# CDR1, CDR2 and CDR3 of a Nanobody on a DUF559 Domain-Containing Protein

The target is a DUF559 domain-containing protein from an unclassified member of the Ignavibacteriota. Both chains are numbered sequentially.

Target sequence: MKFIPYNTELKLRARELRKRLTKAERKIWADFLSSLNIPIKRQKVLDNYIVDFYCSKAKLVIEVDGDSHSTKDGIEYDEHRTAVLESFGLEVIRFTNDEVLFEFNKVQDTIIEKIASKAGIGIEELI

Starting nanobody sequence, the first reference: DVQLQASGGGSVQAGGSLRLSCVASQNILRFNKLGWYRQVPGSQRERVALIFQQYIYVAGSVEGRFTISRDNAKNSIYLQMNNLKPEDSAVYYCRAGRNHDYWGQGTQVTVSS

Modelled complex:
């Protein structure tokens, strides 16, 4: 990862975005993922990465990401990370903080349908 | 500590209707699972109906006859049971939970032919 200098206003904005990321992560876990009838791990180490949520039975990584990656380096890092995780047979799905906070029903539908399909079980078995 | 009070059971003729109620001692918006289960002596408790977020489950044996609902203002969970059959006779328990489940003490439903 390349080291990028930061300015003070971006530091304050990054701190606020991290607070939002934490809120969205807590919401999706507490309201949904932790109560699904399938094991899901938080902050799972896979290779050299820590992923937000991991369902091994579905081979699925779920990430909550508050930032549009507007820099070239940020986009390249995310693409490489995804490629490495996919090389282990994992699928990666990503949601923004805003999607989790303000479009939660859609986020839940996407996740539950993906897990059901990949794990080969009915949605009713997951609830 | 969460308390659930189930009521509305009783005896009814086959084809009749009953409405079960379950009142929670805490705001039910704090729970992501709200449901009704039933048990006959000697059997495991079975899931009858469940609200989990926007998802609703209803057991196949009661589909089209039973409807689960909630009233957030009254901290209440309901089970409307229509076209009751003798095989629906059981103790009905309400459930509320997130990571930990809380159960009502049950209400008896007896359906006679």
């Amino acid at each position: 990862m390349k080291f990028i200098p930061y300015n003070t206003e971006l530091k304050l904005r990054a701190r606020e975005l991290r607070k939002r990321l934490t809120k969205a992560e807590r919401k999706i876990w507490a309201d949904f993922l932790s109560s699904l009838n399938i094991p899901i791990k938080r902050q799972k180490v896979l290779d050299n990465y820590i992923v937000d949520f991991y369902c091994s039975k579905a081979k699925l990584v779920i990430e909550v990401d508050g930032d549009s990656h507007s820099t070239k380096d940020g986009i390249e890092y995310d693409e490489h990370r995804t490629a490495v995780l996919e090389s282990f047979g994992l699928e990666v799905i990503r949601f923004t903080n805003d999607e989790v906070l303000f479009e939660f029903n859609k986020v839940q539908d996407t996740i539950i349908e993906k897990i059901a399909s990949k794990a080969g079980i009915g949605i009713e078995e997951l609830i | 500590d969460v308390q659930l009070q189930a009521s509305g059971g009783g005896s009814v003729q086959a084809g009749g209707s009953l409405r079960l109620s379950c009142v929670a001692s805490q705001n039910i918006l704090r729970f992501n699972k709200l449901g009704w289960y039933r048990q006959v002596p000697g059997s495991q408790r079975e899931r009858v109906a469940l609200i989990f977020q926007q998802y609703i489950y209803v057991a196949g044996s009661v589909e089209g006859r039973f409807t689960i609902s909630r009233d957030n203002a009254k901290n209440s969970i309901y089970l409307q049971m229509n076209n009751l059959k003798p095989e629906d006779s059981a103790v009905y328990y309400c459930r509320a939970g997130r990571n930990h489940d809380y159960w009502g003490q049950g209400t008896q439903v007896t359906v006679s032919s």

All structures here, and every reported gain, loss or absence of change in binding, are computed estimates rather than measurements.

## Residue 55 of CDR2 and Its Neighbors

The first variant combines Tyr55 to Phe in CDR2 with Arg98 to Lys in CDR3. In the reference, Tyr55 packs on target Phe32, Gln108 and Ile112 and hydrogen-bonds to Asp109 and to the backbone of Gln108 and Asp109. Arg98 forms a salt bridge with target Asp31 and hydrogen bonds with Ala30 and Ser35. Relative to the reference, predicted binding improves, and this variant becomes the new reference. Phe55 keeps the packing without the hydrogen bonds, while Lys98 keeps the salt bridge and packs on Ala30. A plausible reading is that the ring matters more than the hydroxyl at position 55, though the two substitutions are not separated.

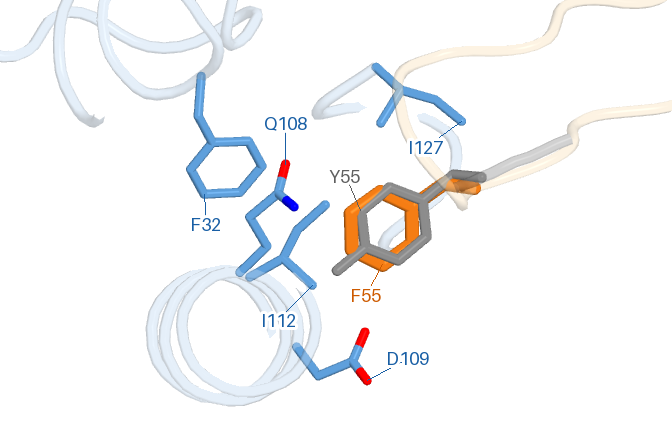
Tyr55 to Phe beside target residues Phe32, Gln108, Asp109, Ile112 and Ile127, with the old side chain in gray, the new one in orange and the target in blue. The close-ups each come from a single predicted structure, whose polar contacts are dashed; some don't hold up in repeat predictions, and the text doesn't count them.

The next variant changes two CDR2 residues, Leu50 to Val and Phe55 to Met. Leu50 packs on target Ile127, and Phe55 packs on Phe32, Gln108, Asp109 and Ile112. This variant is likely a much looser binder than the reference, by prediction, so the reference stands. The model finds no dependable placement for it, and no new contacts can be read. Both replacements are still hydrophobic, but Val is smaller than Leu and Met lacks an aromatic ring, so poorer filling of the surface is a reasonable inference.

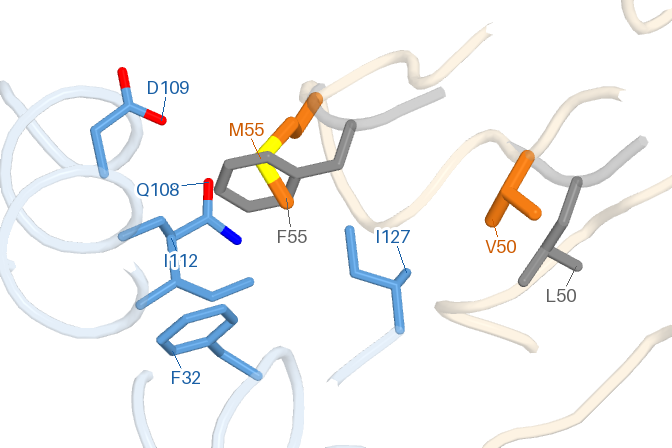
Leu50 to Val and Phe55 to Met near target residues Phe32, Gln108, Asp109, Ile112 and Ile127.

Four substitutions come together in the following variant: Asn32 to Tyr in CDR1, and Leu50 to Ile, Phe52 to Lys and Phe55 to His in CDR2. Asn32 hydrogen-bonds to target Ser35 and to the backbone of Asp31. Phe52 packs on Phe32, Ser35, Leu36 and Ile127, while Leu50 and Phe55 make the contacts described above. The predicted binding verdict is strongly unfavorable, and the reference is kept. The complex is not modelled with confidence. Placing charged Lys52 against a largely hydrophobic patch is a likely problem, but its share of the loss cannot be isolated.

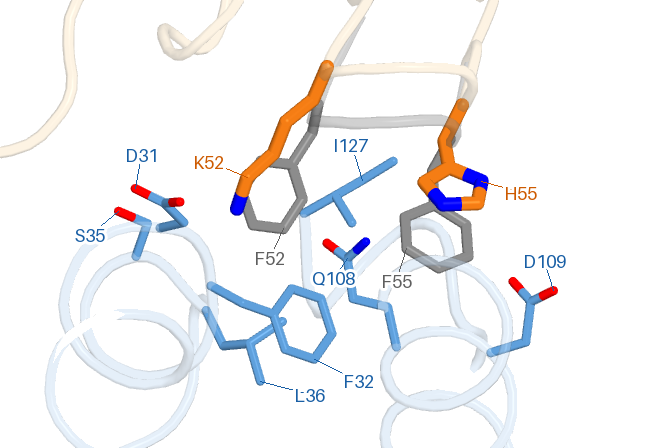
Phe52 to Lys and Phe55 to His, laid onto the reference pose, with target residues Asp31, Phe32, Ser35, Leu36, Gln108, Asp109 and Ile127.

## Residue 54 and the Center of CDR2

Here Lys33 to Leu in CDR1 is paired with Gln54 to Tyr in CDR2. Lys33 packs on target Ser35 and hydrogen-bonds to its backbone. Gln54 packs on Asn105 and Gln108 and hydrogen-bonds to Gln108, Asp109 and the backbone of Asn105. Relative to the reference, predicted binding deteriorates sharply, and the reference is unchanged. The variant's position on the target is unresolved. Leu cannot replace the hydrogen bond made by the Lys33 side chain, which may contribute; the effect of Tyr54 remains unseparated.

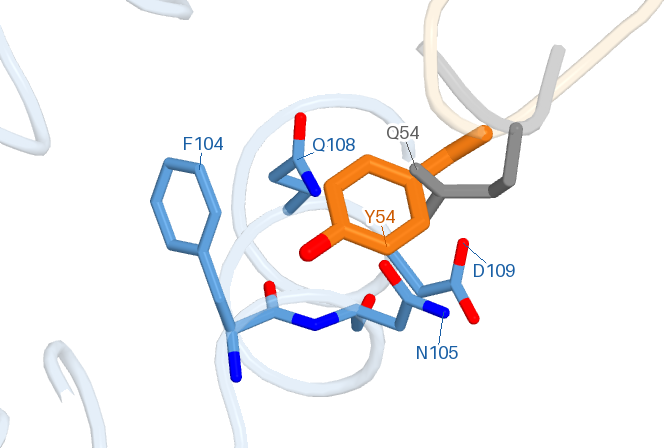
Gln54 to Tyr, laid onto the reference pose, beside target residues Phe104, Asn105, Gln108 and Asp109.

The next variant joins Phe52 to Tyr, Gln54 to Asn and Phe55 to Ile in CDR2 with Asn99 to Gln in CDR3. In the reference, the first three make the packing and polar contacts already described, while Asn99 only grazes target Ser34. The variant is predicted to bind far more loosely than the reference, which is retained. Its pose is too uncertain to show what replaces those contacts. Asn54 is shorter than Gln and Ile55 has no ring, so lost reach and lost aromatic packing are both possible causes.

A smaller CDR2 combination follows: Gln54 to Asn with Phe55 to Arg. Gln54 supplies hydrogen bonds around target Asn105, Gln108 and Asp109, next to the surface where Phe55 packs. The predicted verdict on binding is strongly unfavorable, leaving the reference in place. No reliable interface emerges from the model. Arg55 exchanges an aromatic ring for a charged chain beside target Phe32 and Ile112, a likely mismatch, though the shorter Asn54 may also matter.

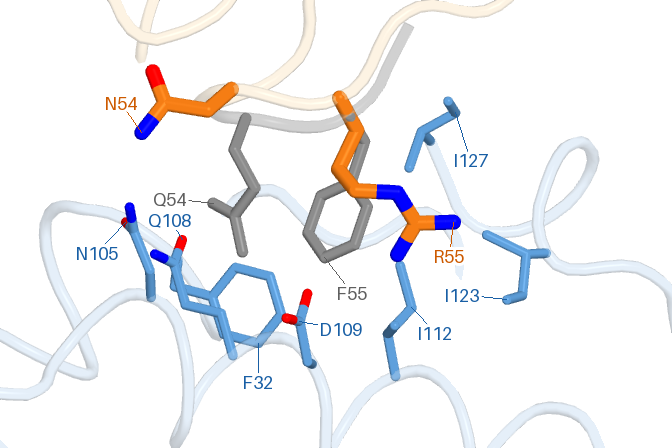
Gln54 to Asn and Phe55 to Arg, laid onto the reference pose, with target residues Phe32, Asn105, Gln108, Asp109, Ile112, Ile123 and Ile127.

Another variant contains Phe52 to Tyr, Gln54 to Met and Tyr57 to Asn in CDR2, plus Lys98 to Arg in CDR3. Besides the contacts of Phe52 and Gln54, the reference has Tyr57 packing on target Glu124 and Lys98 paired with Asp31. Relative to that reference, binding is predicted to fall by a large amount, and the substitutions are not carried forward. The new arrangement cannot be assigned confidently. Met54 lacks the amide that lets Gln54 hydrogen-bond, one probable weakness among four simultaneous changes.

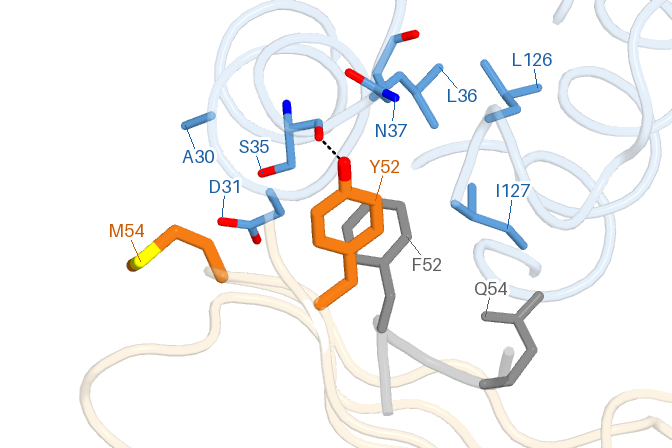
Phe52 to Tyr and Gln54 to Met, shown with target residues Ala30, Asp31, Ser35, Leu36, Asn37, Leu126 and Ile127.

## Residues 50 to 57 with CDR1 and CDR3

The next variant carries Leu50 to Trp and Phe52 to Ile, both in CDR2. The old side chains meet at target Ile127, with Phe52 also covering Phe32, Ser35 and Leu36. This is likely a far looser binder than the reference, according to the prediction, and the reference remains. The model does not settle on a trustworthy pose. Both new residues are hydrophobic, so hydrophobicity alone evidently does not suffice; the altered sizes and shapes may fit this surface poorly.

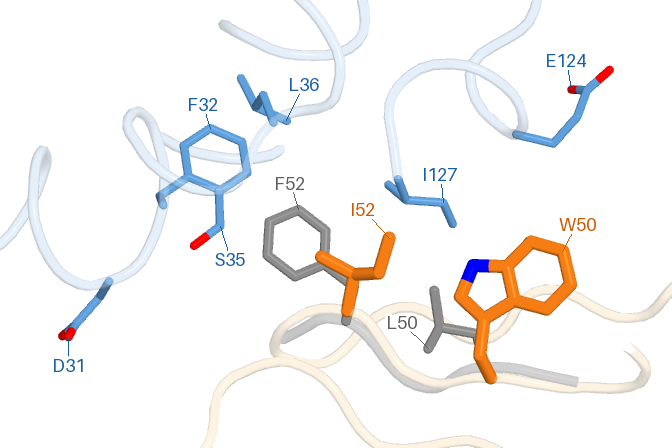
Leu50 to Trp and Phe52 to Ile, laid onto the reference pose, near target residues Asp31, Phe32, Ser35, Leu36, Glu124 and Ile127.

Gln54 to Lys in CDR2 is now combined with Asn99 to His in CDR3. Gln54 makes its hydrogen bonds and packing along target Asn105, Gln108 and Asp109; Asn99 has only marginal contact with Ser34. For this pair, the predicted binding verdict is strongly unfavorable, and the reference persists. The placement is again uncertain. A positive Lys might be expected to suit negative Asp109, so the available contacts do not explain the loss.

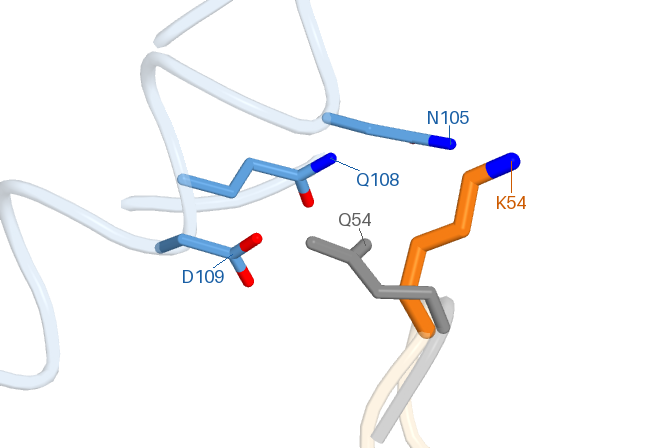
Gln54 to Lys, laid onto the reference pose, beside target residues Asn105, Gln108 and Asp109.

This variant links Phe55 to Arg in CDR2 with Lys98 to Arg in CDR3. Phe55 packs between target Phe32 and Ile112, while Lys98 packs on Ala30 and forms a salt bridge with Asp31. Relative to the reference, predicted binding deteriorates greatly, so neither substitution is kept. No dependable contacts can be assigned. Arg98 preserves the positive charge, whereas Arg55 gives up the aromatic ring; the latter is the more apparent chemical mismatch, but this pairing does not prove it.

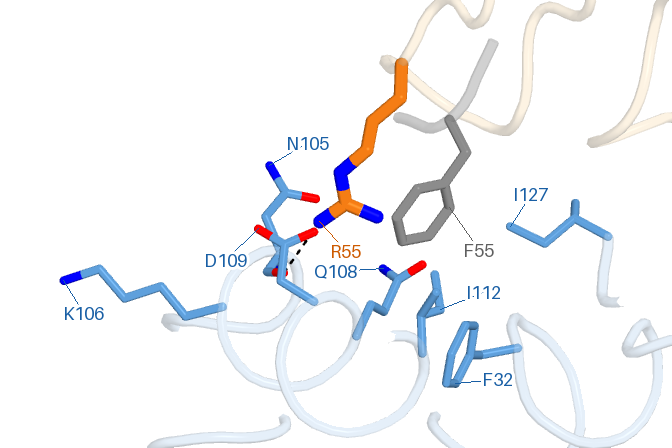
Phe55 to Arg near target residues Phe32, Asn105, Lys106, Gln108, Asp109, Ile112 and Ile127.

A broader variant has Asn32 to Lys in CDR1 and Leu50 to Tyr, Phe55 to Pro and Tyr57 to Leu in CDR2. These residues span the reference interface, from the hydrogen bonds of Asn32 at target Asp31 and Ser35 to the packing of Tyr57 on Glu124. The variant is likely much looser than the reference by computed estimate, and the reference is retained. Its interface cannot be read reliably. Pro55 removes the aromatic side chain and may constrain the loop, but three other changes share the result.

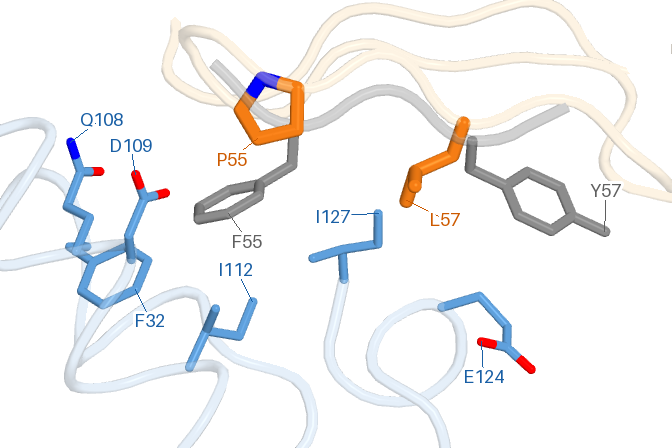
Phe55 to Pro and Tyr57 to Leu, laid onto the reference pose, with target residues Phe32, Gln108, Asp109, Ile112, Glu124 and Ile127.

## Residues 52 and 53, CDR1 and the End of CDR2

Two adjacent CDR2 residues change next: Phe52 to Tyr and Gln53 to Tyr. Phe52 packs on target Phe32, Ser35, Leu36 and Ile127; Gln53 packs on Asp31 and Gln108 and hydrogen-bonds to the backbone of Asp31. The binding verdict is predicted to be strongly unfavorable, and the reference does not change. The model leaves the bound arrangement unresolved. Tyr52 brings a polar hydroxyl to a mostly hydrophobic site, and Tyr53 is bulkier than Gln; either could disturb the fit.

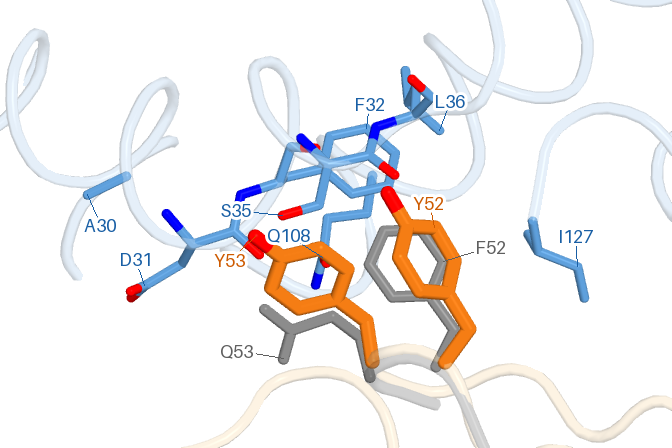
Phe52 to Tyr and Gln53 to Tyr, laid onto the reference pose, near target residues Ala30, Asp31, Phe32, Ser35, Leu36, Gln108 and Ile127.

Lys33 to Asn in CDR1 and Phe52 to Trp in CDR2 form the next pair. Lys33 packs on target Ser35 and hydrogen-bonds to its backbone, close to the Phe52 packing surface. Relative to the reference, the model predicts a large loss of binding, and the pair is set aside. No secure pose supports a new contact map. Asn33 is shorter and uncharged, while Trp52 is aromatic but larger than Phe, so reduced reach or excess bulk may contribute.

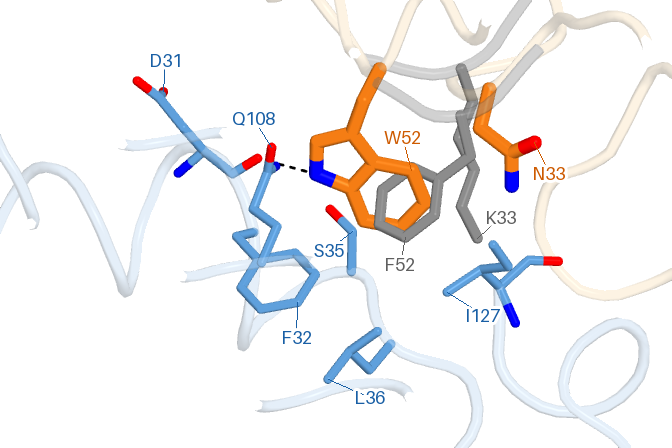
Lys33 to Asn and Phe52 to Trp beside target residues Asp31, Phe32, Ser35, Leu36, Gln108 and Ile127.

The following variant has Phe55 to Val and Tyr57 to His, both in CDR2. Phe55 packs on target Phe32, Gln108, Asp109 and Ile112, and Tyr57 packs on Glu124. Prediction places this variant as a far looser binder than the reference, which is kept. The modelled complex is not dependable enough to define replacement contacts. Val55 is smaller and has no ring, so weaker packing is a plausible contribution, with the effect of His57 unresolved.

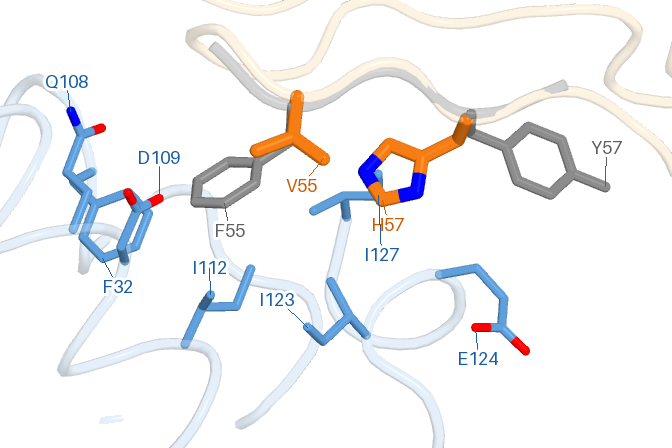
Phe55 to Val and Tyr57 to His, laid onto the reference pose, near target residues Phe32, Gln108, Asp109, Ile112, Ile123, Glu124 and Ile127.

## CDR2 and the Tip of CDR3

Gln54 to His in CDR2 is introduced with His100 to Gly in CDR3. Gln54 hydrogen-bonds and packs around target Asn105, Gln108 and Asp109, while His100 has no steady target contact. The predicted binding verdict is favorable, and this variant becomes the new reference. His54 hydrogen-bonds to Asn105, Gln108 and Asp109 and keeps the packing; Gly100 also lacks a steady contact. Elsewhere, Lys33 gains a hydrogen bond to Asn37, but the salt bridge from Lys98 to Asp31 is lost. His can combine polarity with a flat ring, which may suit this site, although Gly100 is not ruled out as a contributor.

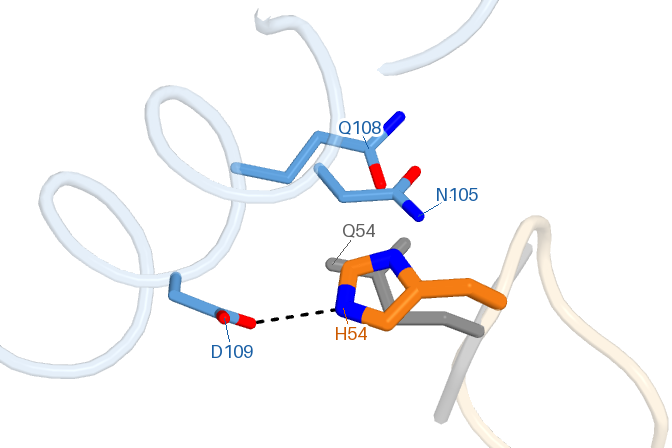
Gln54 to His beside target residues Asn105, Gln108 and Asp109.

Against this updated reference, the next variant pairs Phe52 to Ser with Tyr57 to Trp in CDR2. Phe52 still packs on target Phe32, Ser35, Leu36 and Ile127, and Tyr57 on Glu124. Relative to the reference, predicted binding deteriorates by a wide margin, and the reference stays in place. A reliable pose is lacking. Ser52 is small and polar where Phe fills a mostly hydrophobic surface, a probable weakness, while the role of Trp57 is not isolated.

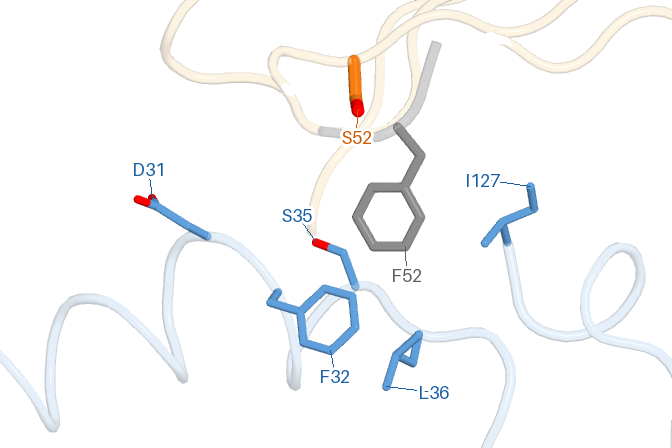
Phe52 to Ser, laid onto the reference pose, with target residues Asp31, Phe32, Ser35, Leu36 and Ile127.

Gln53 to Asn in CDR2 now joins three CDR3 substitutions: Gly97 to Ala, Asn99 to Gly and Asp101 to Glu. Gln53 hydrogen-bonds to target Gln108 and the backbone of Asp31 and packs on both residues. Asn99 hydrogen-bonds to Ser35; Gly97 and Asp101 have no steady target contact. This variant is likely a tighter binder than the reference, by prediction, and replaces it. Asn53 preserves both hydrogen bonds and the packing on Gln108, Gly99 loses the bond to Ser35, and Lys98 regains its salt bridge with Asp31. The compact polar Asn53 may suit the site, but the contacts do not divide the gain among the four changes.

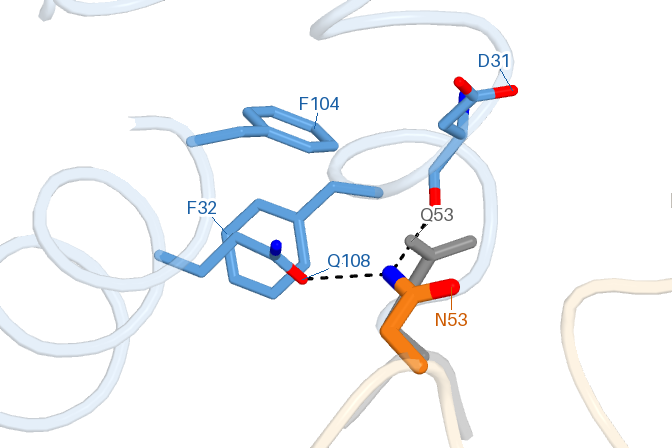
Gln53 to Asn near target residues Asp31, Phe32, Phe104 and Gln108.

## CDR1, CDR2 and Residue 98

The next variant contains Asn32 to Ser in CDR1 with Phe52 to Trp, Asn53 to Met and Phe55 to Ile in CDR2. Asn32 and Asn53 hydrogen-bond around target Asp31, with further bonds to Ser35 and Gln108 respectively, while Phe52 and Phe55 provide packing. The predicted binding verdict is strongly unfavorable, and the reference is retained. Trp52 still reaches Phe32, Ser35, Leu36 and Ile127, but Ser32 has only slight contact with Ser35, Met53 packs on Phe104, and Ile55 reaches only Ile112. Lys98 also loses Asp31. The reduced polar and aromatic contacts offer a likely explanation for the combined loss.

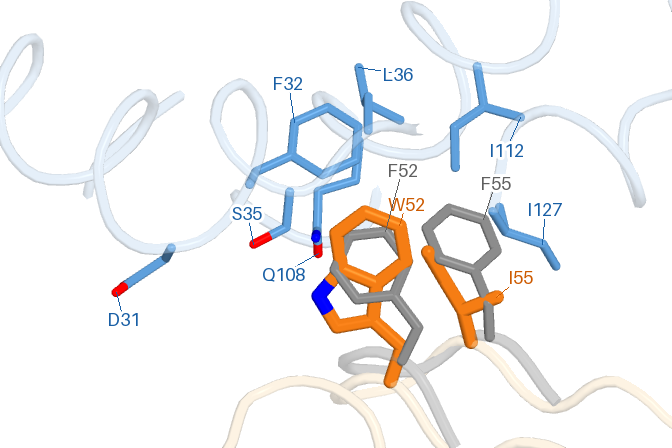
Phe52 to Trp and Phe55 to Ile beside target residues Asp31, Phe32, Ser35, Leu36, Gln108, Ile112 and Ile127.

The last variant reverses two residues to their starting identities: His54 to Gln in CDR2 and Lys98 to Arg in CDR3. His54 hydrogen-bonds to target Asn105 and Asp109 and packs on Asn105 and Gln108. Lys98 packs on Ala30 and Asp31 and forms a salt bridge with Asp31. Relative to the reference, predicted binding deteriorates strongly, so the reference remains. Gln54 recovers its hydrogen bonds to Gln108, Asp109 and the backbone of Asn105, and Arg98 keeps the salt bridge but not the packing. That modest loss does not readily explain the size of the decline.

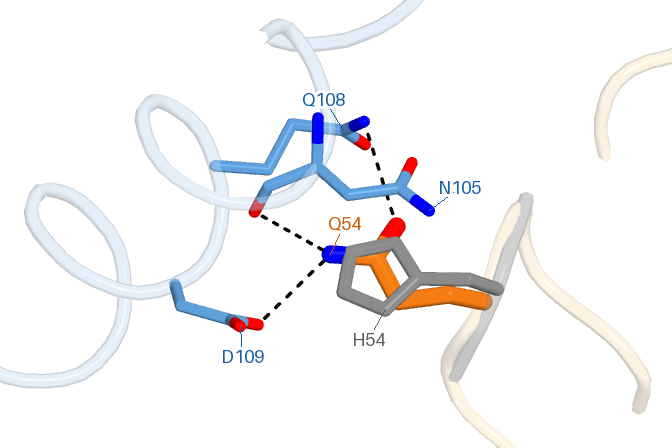
His54 to Gln near target residues Asn105, Gln108 and Asp109.

## The Complete Interface

The best design overall is the variant that introduced Asn53, Ala97, Gly99 and Glu101, on top of the earlier Phe55, Lys98, His54 and Gly100. Its predicted binding is far better than that of the starting nanobody, and its interface is modelled with confidence.

Final nanobody sequence: DVQLQASGGGSVQAGGSLRLSCVASQNILRFNKLGWYRQVPGSQRERVALIFNHFIYVAGSVEGRFTISRDNAKNSIYLQMNNLKPEDSAVYYCRAAKGGEYWGQGTQVTVSS

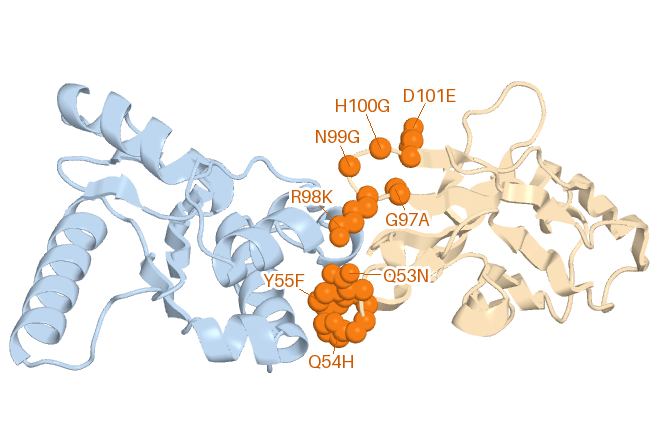
The whole final complex, with the target in pale blue, the binder in pale orange and the side chains that differ from the start as orange spheres.

## What This Target Wants from a Binder

The predictions favor a CDR2 that combines aromatic packing with compact polar contacts. Binder Phe52 covers target Phe32, Ser35, Leu36 and Ile127. Every variant replacing it fares far worse, whether the newcomer is polar, charged, aliphatic or another aromatic, although each also carries other changes. Phe55 is favored on target Phe32, Gln108 and Ile112; nonaromatic replacements and His all appear in strongly unfavorable combinations. Leu50, against Ile127, is also best left alone on present evidence.

Polar residues suit the neighboring positions. Asn53 connects with target Asp31 and Gln108, while His54 serves Asn105, Gln108 and Asp109. Bulky Tyr or hydrophobic Met at position 53, and Tyr, Asn, Met or Lys at position 54, occur only in losing combinations. Gln is workable at both positions, but the designs with Asn53 and His54 are predicted to be better.

In CDR1, the predictions support keeping Asn32 for hydrogen bonding near Asp31 and Ser35, and Lys33 for its contact with Ser35. In CDR3, a positive residue at position 98 can pair with target Asp31. Lys is favored over Arg within the tested combinations, but its separate benefit is unproven. Tyr57 on Glu124 and framework Arg47, which hydrogen-bonds to the backbone of Glu124 and Ile127, complete the interface; Arg47 is never varied, and replacements of Tyr57 never appear alone.

The cautious course is therefore to preserve the Phe52 and Phe55 packing, keep polar side chains at 53 and 54, and avoid placing charge or excess bulk in the hydrophobic part of the site. The CDR3 changes at 97, 99, 100 and 101 accompany predicted gains but have no steady target contacts in their new forms, so their individual value remains open.